# Side-chain changes in an antibody Fv against rubredoxin

The target was a bacterial rubredoxin: MVGLCRLRAYCGLAVDQQIIAMSKTPNAEDLGGKWICIVCAFVYDPVEGDPDSGIEPGTPFADIPDDWECPDCGVTKDDFEPMD

The starting antibody Fv had a heavy chain (HC) and a light chain (LC): VH: EVQLVQSGAEVKKPGSSVKVSCKASGGSFRNSVISWVRQAPGQGLEWMGGIFLILDKTNYAQKFQGRVTITADESTSTAYMELSSLRSEDTAVYYCARLQLDGPLTPSWGQGTLVTVSS VL: NFMLTQPHSVSESPGKTVTISCTRSSGKFRRGFVYWYQQRPGSAPTTVIYRGDERPSGVPDRFSGSIDSSSNSASLTISGLKTEDEADYYCQSGETLLDPGVFGGGTKLTVL

The predicted pose of the binder on its target:
Amino acid sequence: MVGLCRLRAYCGLAVDQQIIAMSKTPNAEDLGGKWICIVCAFVYDPVEGDPDSGIEPGTPFADIPDDWECPDCGVTKDDFEPMD
Amino acid sequence: EVQLVQSGAEVKKPGSSVKVSCKASGGSFRNSVISWVRQAPGQGLEWMGGIFLILDKTNYAQKFQGRVTITADESTSTAYMELSSLRSEDTAVYYCARLQLDGPLTPSWGQGTLVTVSS
Amino acid sequence: NFMLTQPHSVSESPGKTVTISCTRSSGKFRRGFVYWYQQRPGSAPTTVIYRGDERPSGVPDRFSGSIDSSSNSASLTISGLKTEDEADYYCQSGETLLDPGVFGGGTKLTVL
């Protein structure tokens, strides 16, 4: 805030601000949005992923392998719709 | 607290139409799947159709296709079911049921609207 | 496409356990899409089991749901029966939230 380049840790920021801005905690919209199971209403949030099934946090729904199943009801990706 | 309040009872003549309203409170109305279910006197529950608001999609039971229209008004948080070409067999209590996608995944039920079709 | 068959009526004494079956005529139950509703005379239905085996807040833990894939049947079990449990009970299952399918024909539970 005050004295933008005052501290080395903060002022290393011309590159680090760009890296920090680029590496800001992405929201779901940055990751292609949340997707909802139209069978059981489970919501896939790409910020959280599905780690118990090997889908790490930060994984867009499009990048989930086609053999993944809804953790709540077992349907495939074909039964999911984007929530915008 | 989720609450669904339906419009009052109606008496209709055969061949006319009825439009029943269902006002929802609690959560975001757009995060709703709203179904319409009817129950004739002494009979069981019968699904008529529904609207998935966030997907902007409707679906109707085949028995009612062409006679039922389900709509919603987000500005008033109200869903509607209109049934046309009424017959005496359409005498029933009409319920709305809401699944709130951003809250408990338990369907909530409206109080019901009695529609009586008689000459 | 399919039917849900429930017994027309069941009865049991207070303090006992009853199980109400709901058999699907074709296709498997989807695990996340089985609902049970209680309807007392003159009242709207209320949900007592959702997603096959989950209880809404305020529903006593003596209500439980299950699915048996070998018989393609869902069950509502009510233990420790009370007279206020006397009601009609309906199962519901379908394919998706916009195609929630059908209700079973309903079961009248009498507590004697």

The site combined strand residues Ile36, Cys37, Ala41, Glu81 and Pro82 of the target with its loop residues Ile38, Val39, Cys40, Cys73, Asp79 and Met83. Antibody residues are marked HC or LC and numbered sequentially along each chain; unmarked residues belong to the target. Every structure and every effect on binding described here was predicted by computation, not measured. Each step was compared with the baseline, the best design up to that point.

1. The first step combined HC p.Lys57His with LC p.Arg31Phe. HC Lys57 had formed a salt bridge with Glu81, and LC Arg31 had rested against Cys73. Predicted binding was about the same, so the baseline stood. The phenylalanine kept the Cys73 contact, while the histidine found no lasting partner. The salt bridge therefore seemed dispensable, unless one change had offset the other.

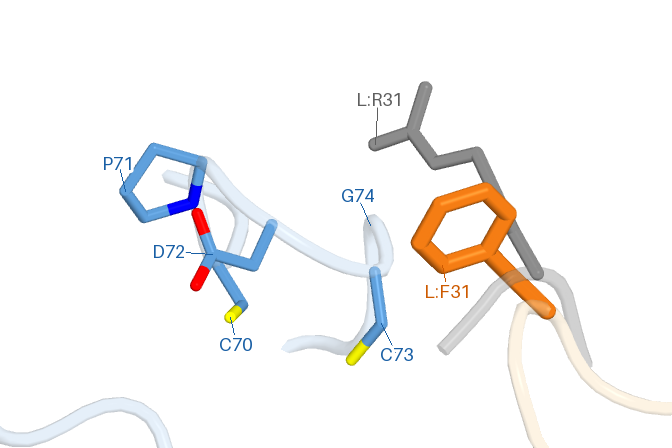
LC p.Arg31Phe is shown near target Asp72 and Cys73, with the old side chain gray, the new one orange and target residues blue. In every panel, a dashed line is a polar contact in that particular model; the text counts only contacts that most of the models share.

2. HC p.Phe52Tyr added a hydroxyl to a ring lying against Ile36, and LC p.Arg30Val replaced an arginine that touched Val39 and paired with Asp79. The variant was predicted to bind far worse and was dropped. It could not be placed reliably on the target, so its contacts were unknown. A hydroxyl beside a hydrophobic surface may have been costly, but the two effects could not be separated.

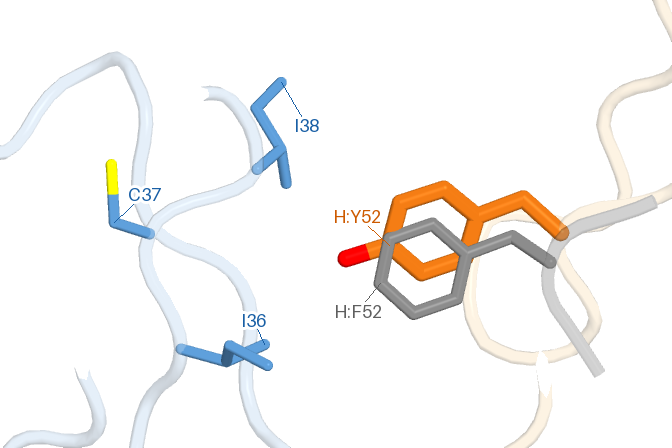
HC p.Phe52Tyr is shown with target Ile36, Cys37 and Ile38.

3. HC p.Ile54Leu came with LC p.Leu97Val. HC Ile54 had contacted Met83; LC Leu97 had packed against Ile38 and Ala41 and shared a backbone hydrogen bond with Ile38. Predicted to bind worse, the pair was set aside. HC Leu54 only grazed Ile36 and Pro82, while LC Val97 bonded to the Val39 backbone and lay against Cys40 and Ala41. Neighboring contacts moved too, with LC Thr96 passing from Ile38 to Val39, suggesting that the loop had slipped along the target by one residue.

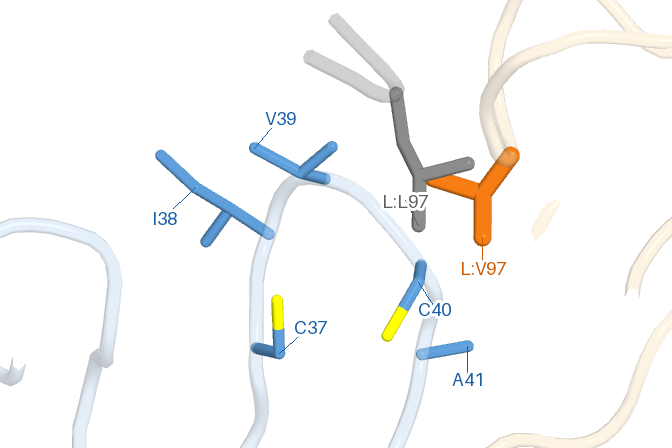
LC p.Leu97Val is shown with target residues Cys37 through Ala41.

4. LC p.Arg30Leu alone replaced the arginine that lay against Val39 and formed a salt bridge with Asp79. The prediction hardly moved, and the baseline was retained. The leucine merely brushed Val39, the salt bridge was gone, and LC Arg31 left Cys73. These contacts apparently added little, perhaps because pairing charges often barely repays the cost of stripping their water.

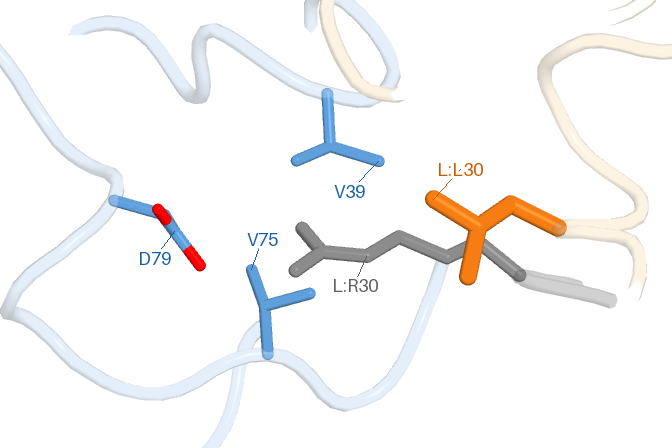
LC p.Arg30Leu is shown with target Val39, Val75 and Asp79.

5. HC p.Leu99Glu altered a residue in slight contact with Ala41, and LC p.Thr96Met altered one packed against Ile38. This design was predicted to bind worse and was not kept. The glutamate made no stable contact, the methionine spanned Ile38 and Val39, and LC Arg31 lost Cys73. Either an unpaired charge near a nonpolar patch or the longer LC side chain could have been responsible.

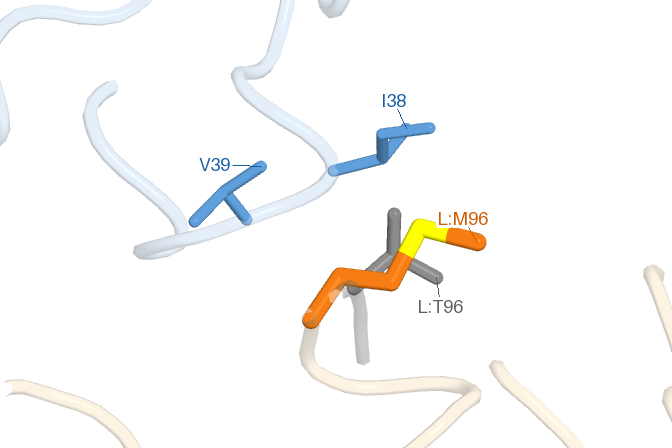
LC p.Thr96Met is shown with target Ile38 and Val39.

6. HC p.Phe52His changed the ring on Ile36, while LC p.Arg51Lys changed the salt-bridge partner of Asp72. Together they gave a variant predicted to bind far worse, which was discarded. No dependable model of the complex emerged. Since lysine preserved the positive charge, the smaller, more polar histidine was the likelier cause, although it was not tested alone.

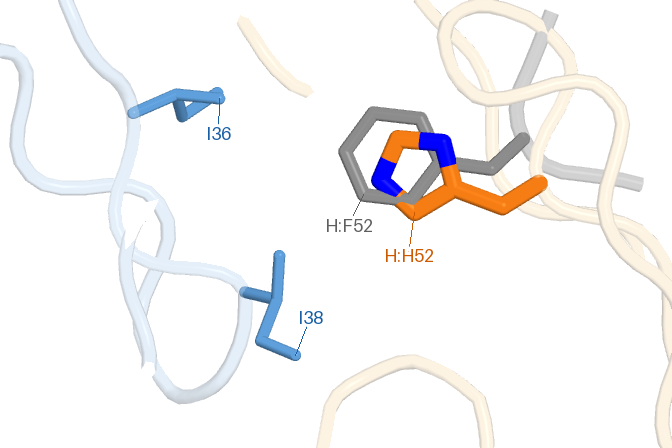
HC p.Phe52His is shown with target Ile36 and Ile38.

7. HC p.Ile54Thr put a smaller, polar residue in place of the isoleucine touching Met83. The variant was predicted to bind about as well as the baseline, which stayed in place. Threonine still reached Met83. Like isoleucine, it branches at the beta carbon, and its methyl group may have supplied enough packing.

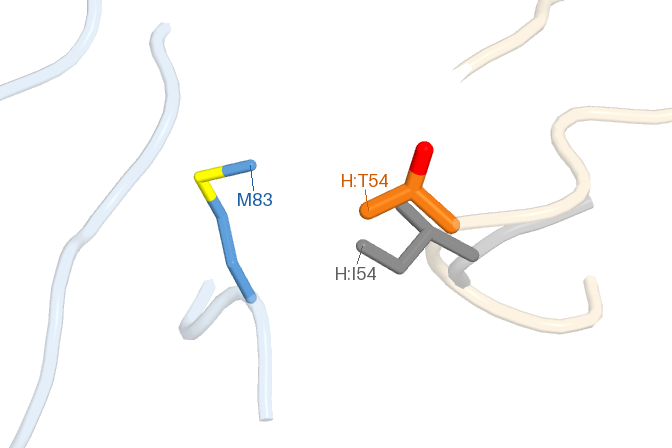
HC p.Ile54Thr is shown with target Met83.

8. HC p.Arg30Asn was paired with LC p.Thr96Met. The arginine had no persistent target contact, whereas the threonine sat against Ile38. Worse binding was predicted, and neither change was carried forward. The asparagine also stayed clear of the target, and the methionine met Val39 instead of Ile38. Its presence both here and in step 5 cast suspicion on the methionine.

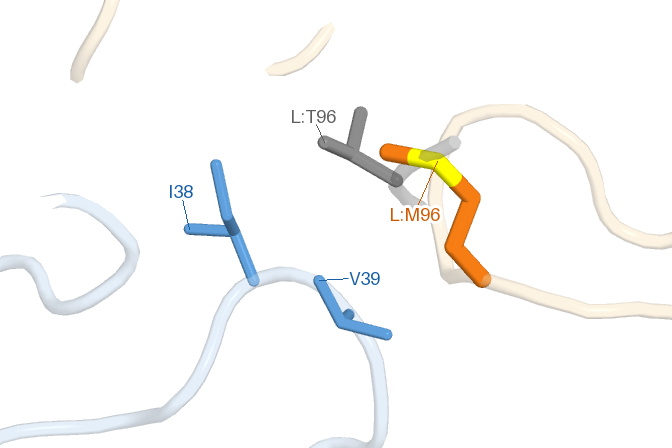
LC p.Thr96Met is shown beside target Ile38 and Val39.

9. LC p.Thr96Leu changed only the threonine on Ile38. The leucine variant was predicted to bind worse, so threonine remained. The new side chain lay against Val39 instead, and LC Arg31 parted from Cys73. With this position isolated, extra hydrophobic surface appeared to be a poor substitute for the compact fit, or possibly the hydroxyl, of threonine.

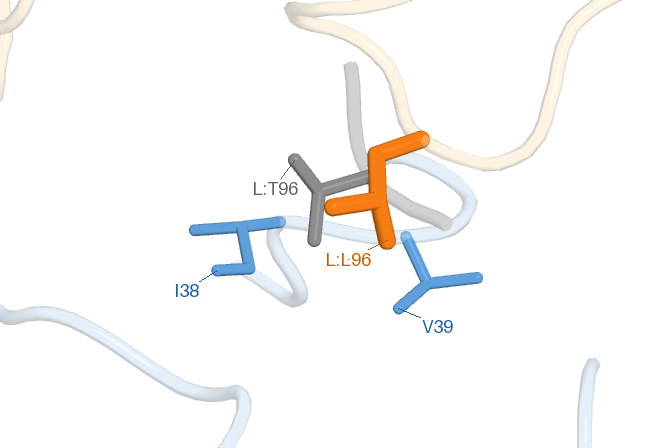
LC p.Thr96Leu is shown with target Ile38 and Val39.

10. LC p.Thr96Phe placed an aromatic ring at the same Ile38 contact. It too was predicted to bind worse and was left behind. As with leucine, packing moved to Val39 and the contact between LC Arg31 and Cys73 disappeared. Flexible, branched and aromatic replacements had now fared alike, which suggested that their shared bulk was the difficulty.

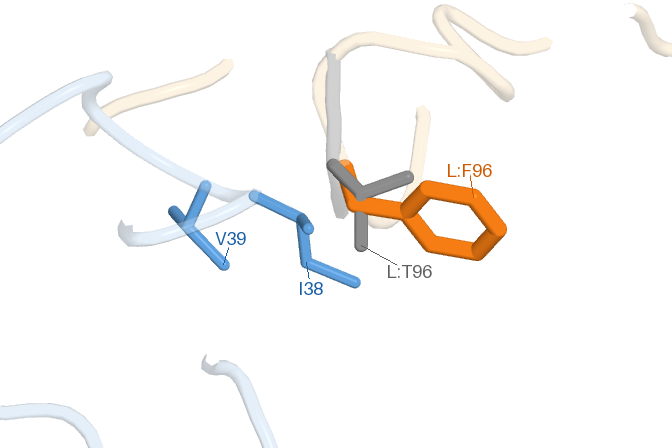
LC p.Thr96Phe is shown with target Ile38 and Val39.

11. HC p.Leu55Lys replaced a leucine resting on Glu81, and LC p.Arg51Thr replaced the arginine paired with Asp72. The result was predicted to bind far worse and was rejected. Its position on the target was too uncertain for contacts to explain the loss. Although lysine might seem a natural partner for glutamate, it may have sacrificed useful nonpolar packing; a contribution from the LC change remained possible.

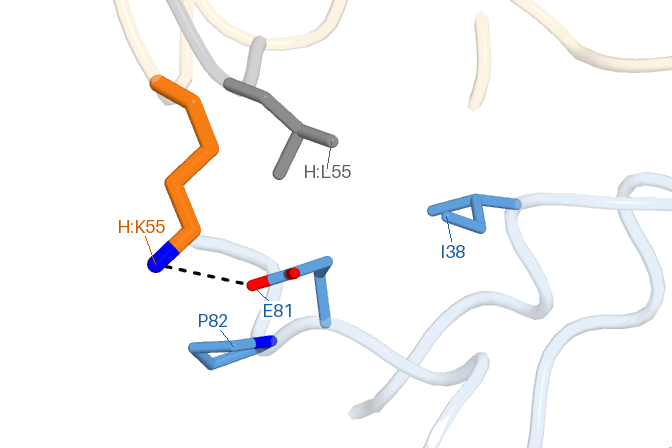
HC p.Leu55Lys is shown with target Ile38, Glu81 and Pro82.

12. HC p.Ile54Leu and HC p.Leu101Val reshaped the side chains touching Met83 and Ile36, respectively. This variant was predicted to bind better and became the baseline. HC Leu54 held on to Met83, and HC Val101 contacted Ala41 as well as Ile36. The shorter valine may have settled more closely against the strands, though neither change could be credited alone. Because HC Leu54 was acceptable here, LC Val97 became the likelier source of the loss in step 3.

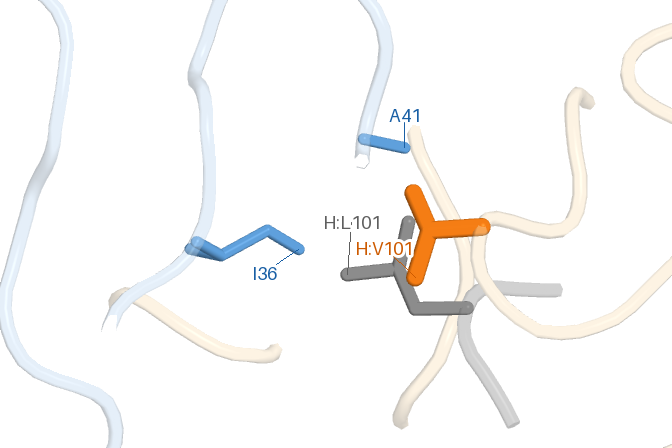
HC p.Leu101Val is shown with target Ile36 and Ala41.

13. LC p.Leu97Tyr enlarged a residue that now touched Ile38, Val39 and Ala41 while keeping its backbone hydrogen bond to Ile38. With this single change, the antibody was predicted to bind far worse, and leucine was retained. No trustworthy bound arrangement was obtained. The long, rigid tyrosine probably could not fit where the two backbones approached so closely.

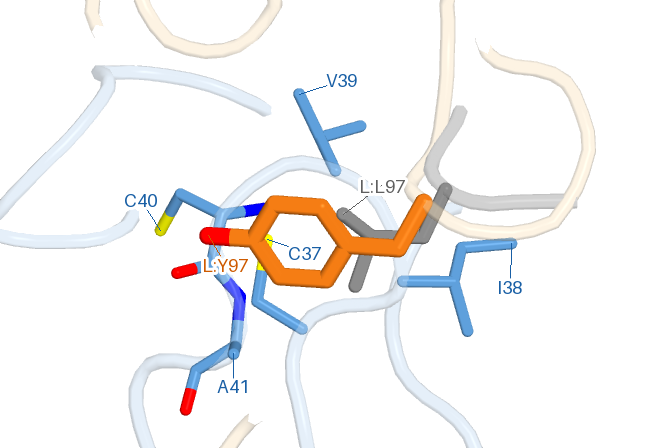
LC p.Leu97Tyr is overlaid on the baseline complex beside target residues Cys37 through Ala41.

14. LC p.Arg51Gly removed a side chain that, in the current baseline, only skimmed Cys40 and Asp72. Predicted binding was essentially unchanged, and the arginine stayed. Glycine made no sustained contact, while HC Leu105 gained one with Cys40. The arginine seemed to matter little, pointing toward the HC changes as the causes in steps 6 and 11, although those steps used an earlier baseline.

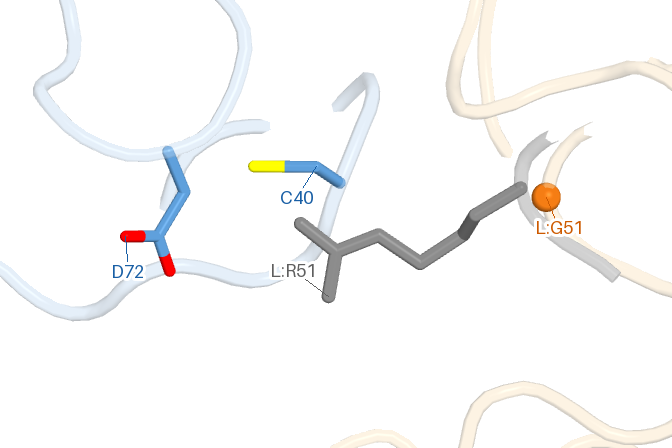
LC p.Arg51Gly is shown with target Cys40 and Asp72.

15. HC p.Phe52Trp and LC p.Phe33Gln replaced rings that by then made only glancing contact with Ile36 and Val39, respectively. The pair was predicted to bind better, and both changes entered the baseline. Tryptophan packed against Ile38, while glutamine touched Val39 and hydrogen-bonded to its backbone. HC Leu105 gained Cys40, whereas LC Arg31 lost Cys73 and LC Leu97 lost its packing against Ile38. The broader ring, the new hydrogen bond or both may have outweighed those losses.

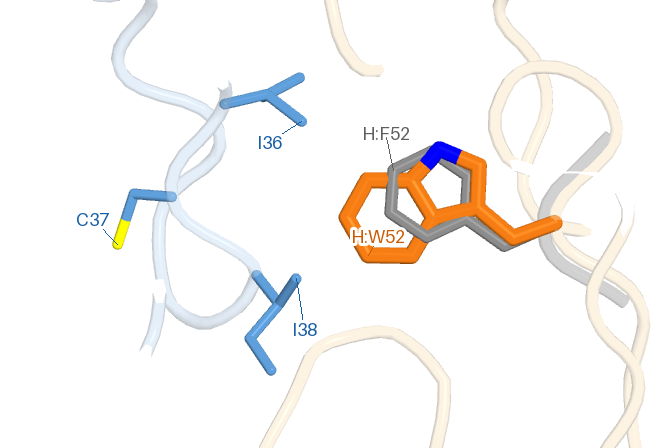
HC p.Phe52Trp is shown with target Ile36, Cys37 and Ile38.

16. HC p.Trp52Tyr exchanged the ring on Ile38, and LC p.Arg30Tyr exchanged the arginine engaging Val39 and Asp79. Far worse binding was predicted, leaving the baseline intact. The model gave no reliable placement. As in step 2, both positions had changed at once, but the tolerance of LC Leu30 in step 4 made HC Tyr52 the stronger suspect.

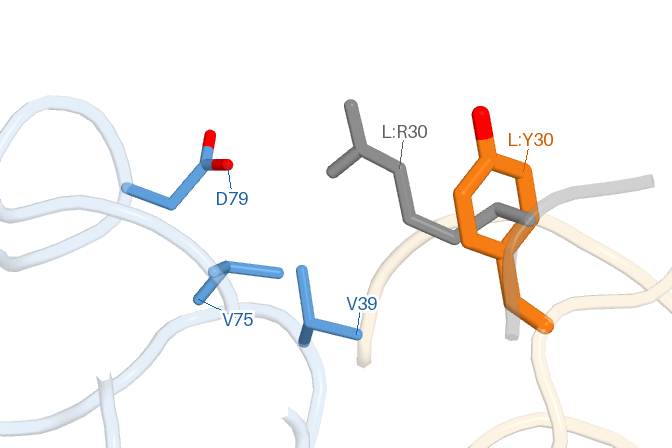
LC p.Arg30Tyr is shown with target Val39, Val75 and Asp79.

17. LC p.Gly32Pro replaced a glycine that had no regular contact with the target. The proline variant was predicted to bind better and was adopted as the baseline. Its ring lay against Val39 and Cys40. LC Leu97 regained its packing against Ile38, HC Leu105 moved from Cys40 to Ala41, and LC Gln33 gave up packing against Val39 but kept its hydrogen bond. Proline probably helped by adding nonpolar contact and restricting a flexible loop.

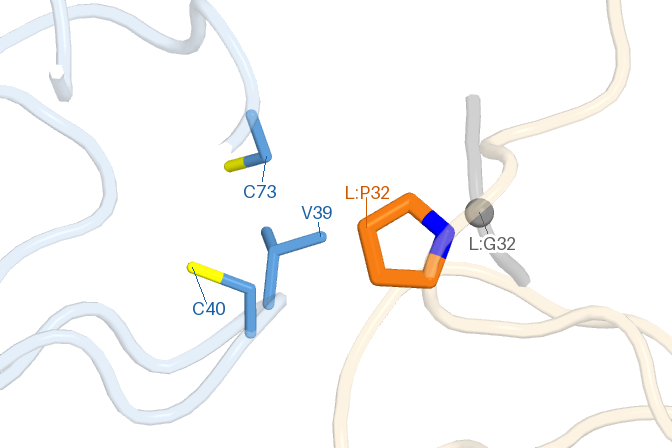
LC p.Gly32Pro is shown with target Val39, Cys40 and Cys73.

The best design overall carried HC p.Phe52Trp, HC p.Ile54Leu, HC p.Leu101Val, LC p.Gly32Pro and LC p.Phe33Gln. It was predicted to bind far better than the starting antibody, and its interface was modelled with confidence.

Its sequence was: VH: EVQLVQSGAEVKKPGSSVKVSCKASGGSFRNSVISWVRQAPGQGLEWMGGIWLLLDKTNYAQKFQGRVTITADESTSTAYMELSSLRSEDTAVYYCARLQVDGPLTPSWGQGTLVTVSS VL: NFMLTQPHSVSESPGKTVTISCTRSSGKFRRPQVYWYQQRPGSAPTTVIYRGDERPSGVPDRFSGSIDSSSNSASLTISGLKTEDEADYYCQSGETLLDPGVFGGGTKLTVL

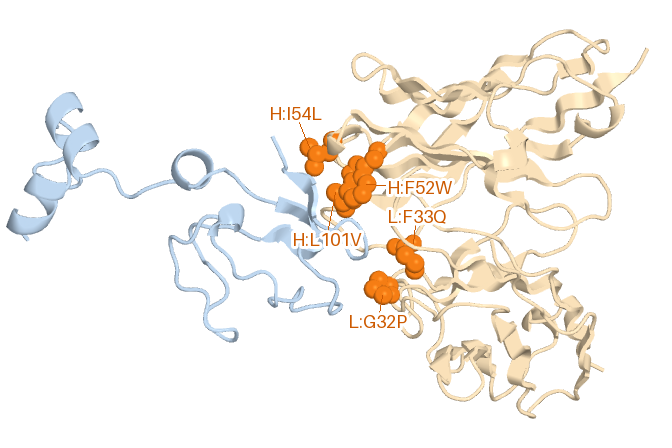
The whole final complex is shown with the target pale blue, the antibody pale orange and side chains that differ from the start as orange spheres.

Against this target, the predictions favored closely fitted, mostly nonpolar side chains over the stretch from Ile36 to Ala41. On the heavy chain, this meant a broad aromatic ring, HC Trp52, across Ile36 and Ile38, supported by aliphatic residues: HC Leu55 on Ile36 and Glu81, HC Val101 on Ile36, and HC Leu105 on Ala41. HC position 54, facing Met83, was more permissive. On the light chain, they favored compact LC Thr96 on Ile38, rigid LC Pro32 over Val39 and Cys40, and hydrogen bonds to the target backbone from LC Gln33 and the main chain of LC Leu97, whose side chain covered Ile38, Val39 and Ala41.

The clearest things to avoid were bulkier residues at LC position 96 and tyrosine at LC position 97. On the weaker evidence of paired changes, the predictions also disfavored valine at LC position 97, tyrosine or histidine at HC position 52, lysine at HC position 55 and glutamate at HC position 99. The salt bridges to Asp79 and Glu81 could each be lost with little predicted effect, so shape and backbone hydrogen bonding appeared to matter more than charge pairing.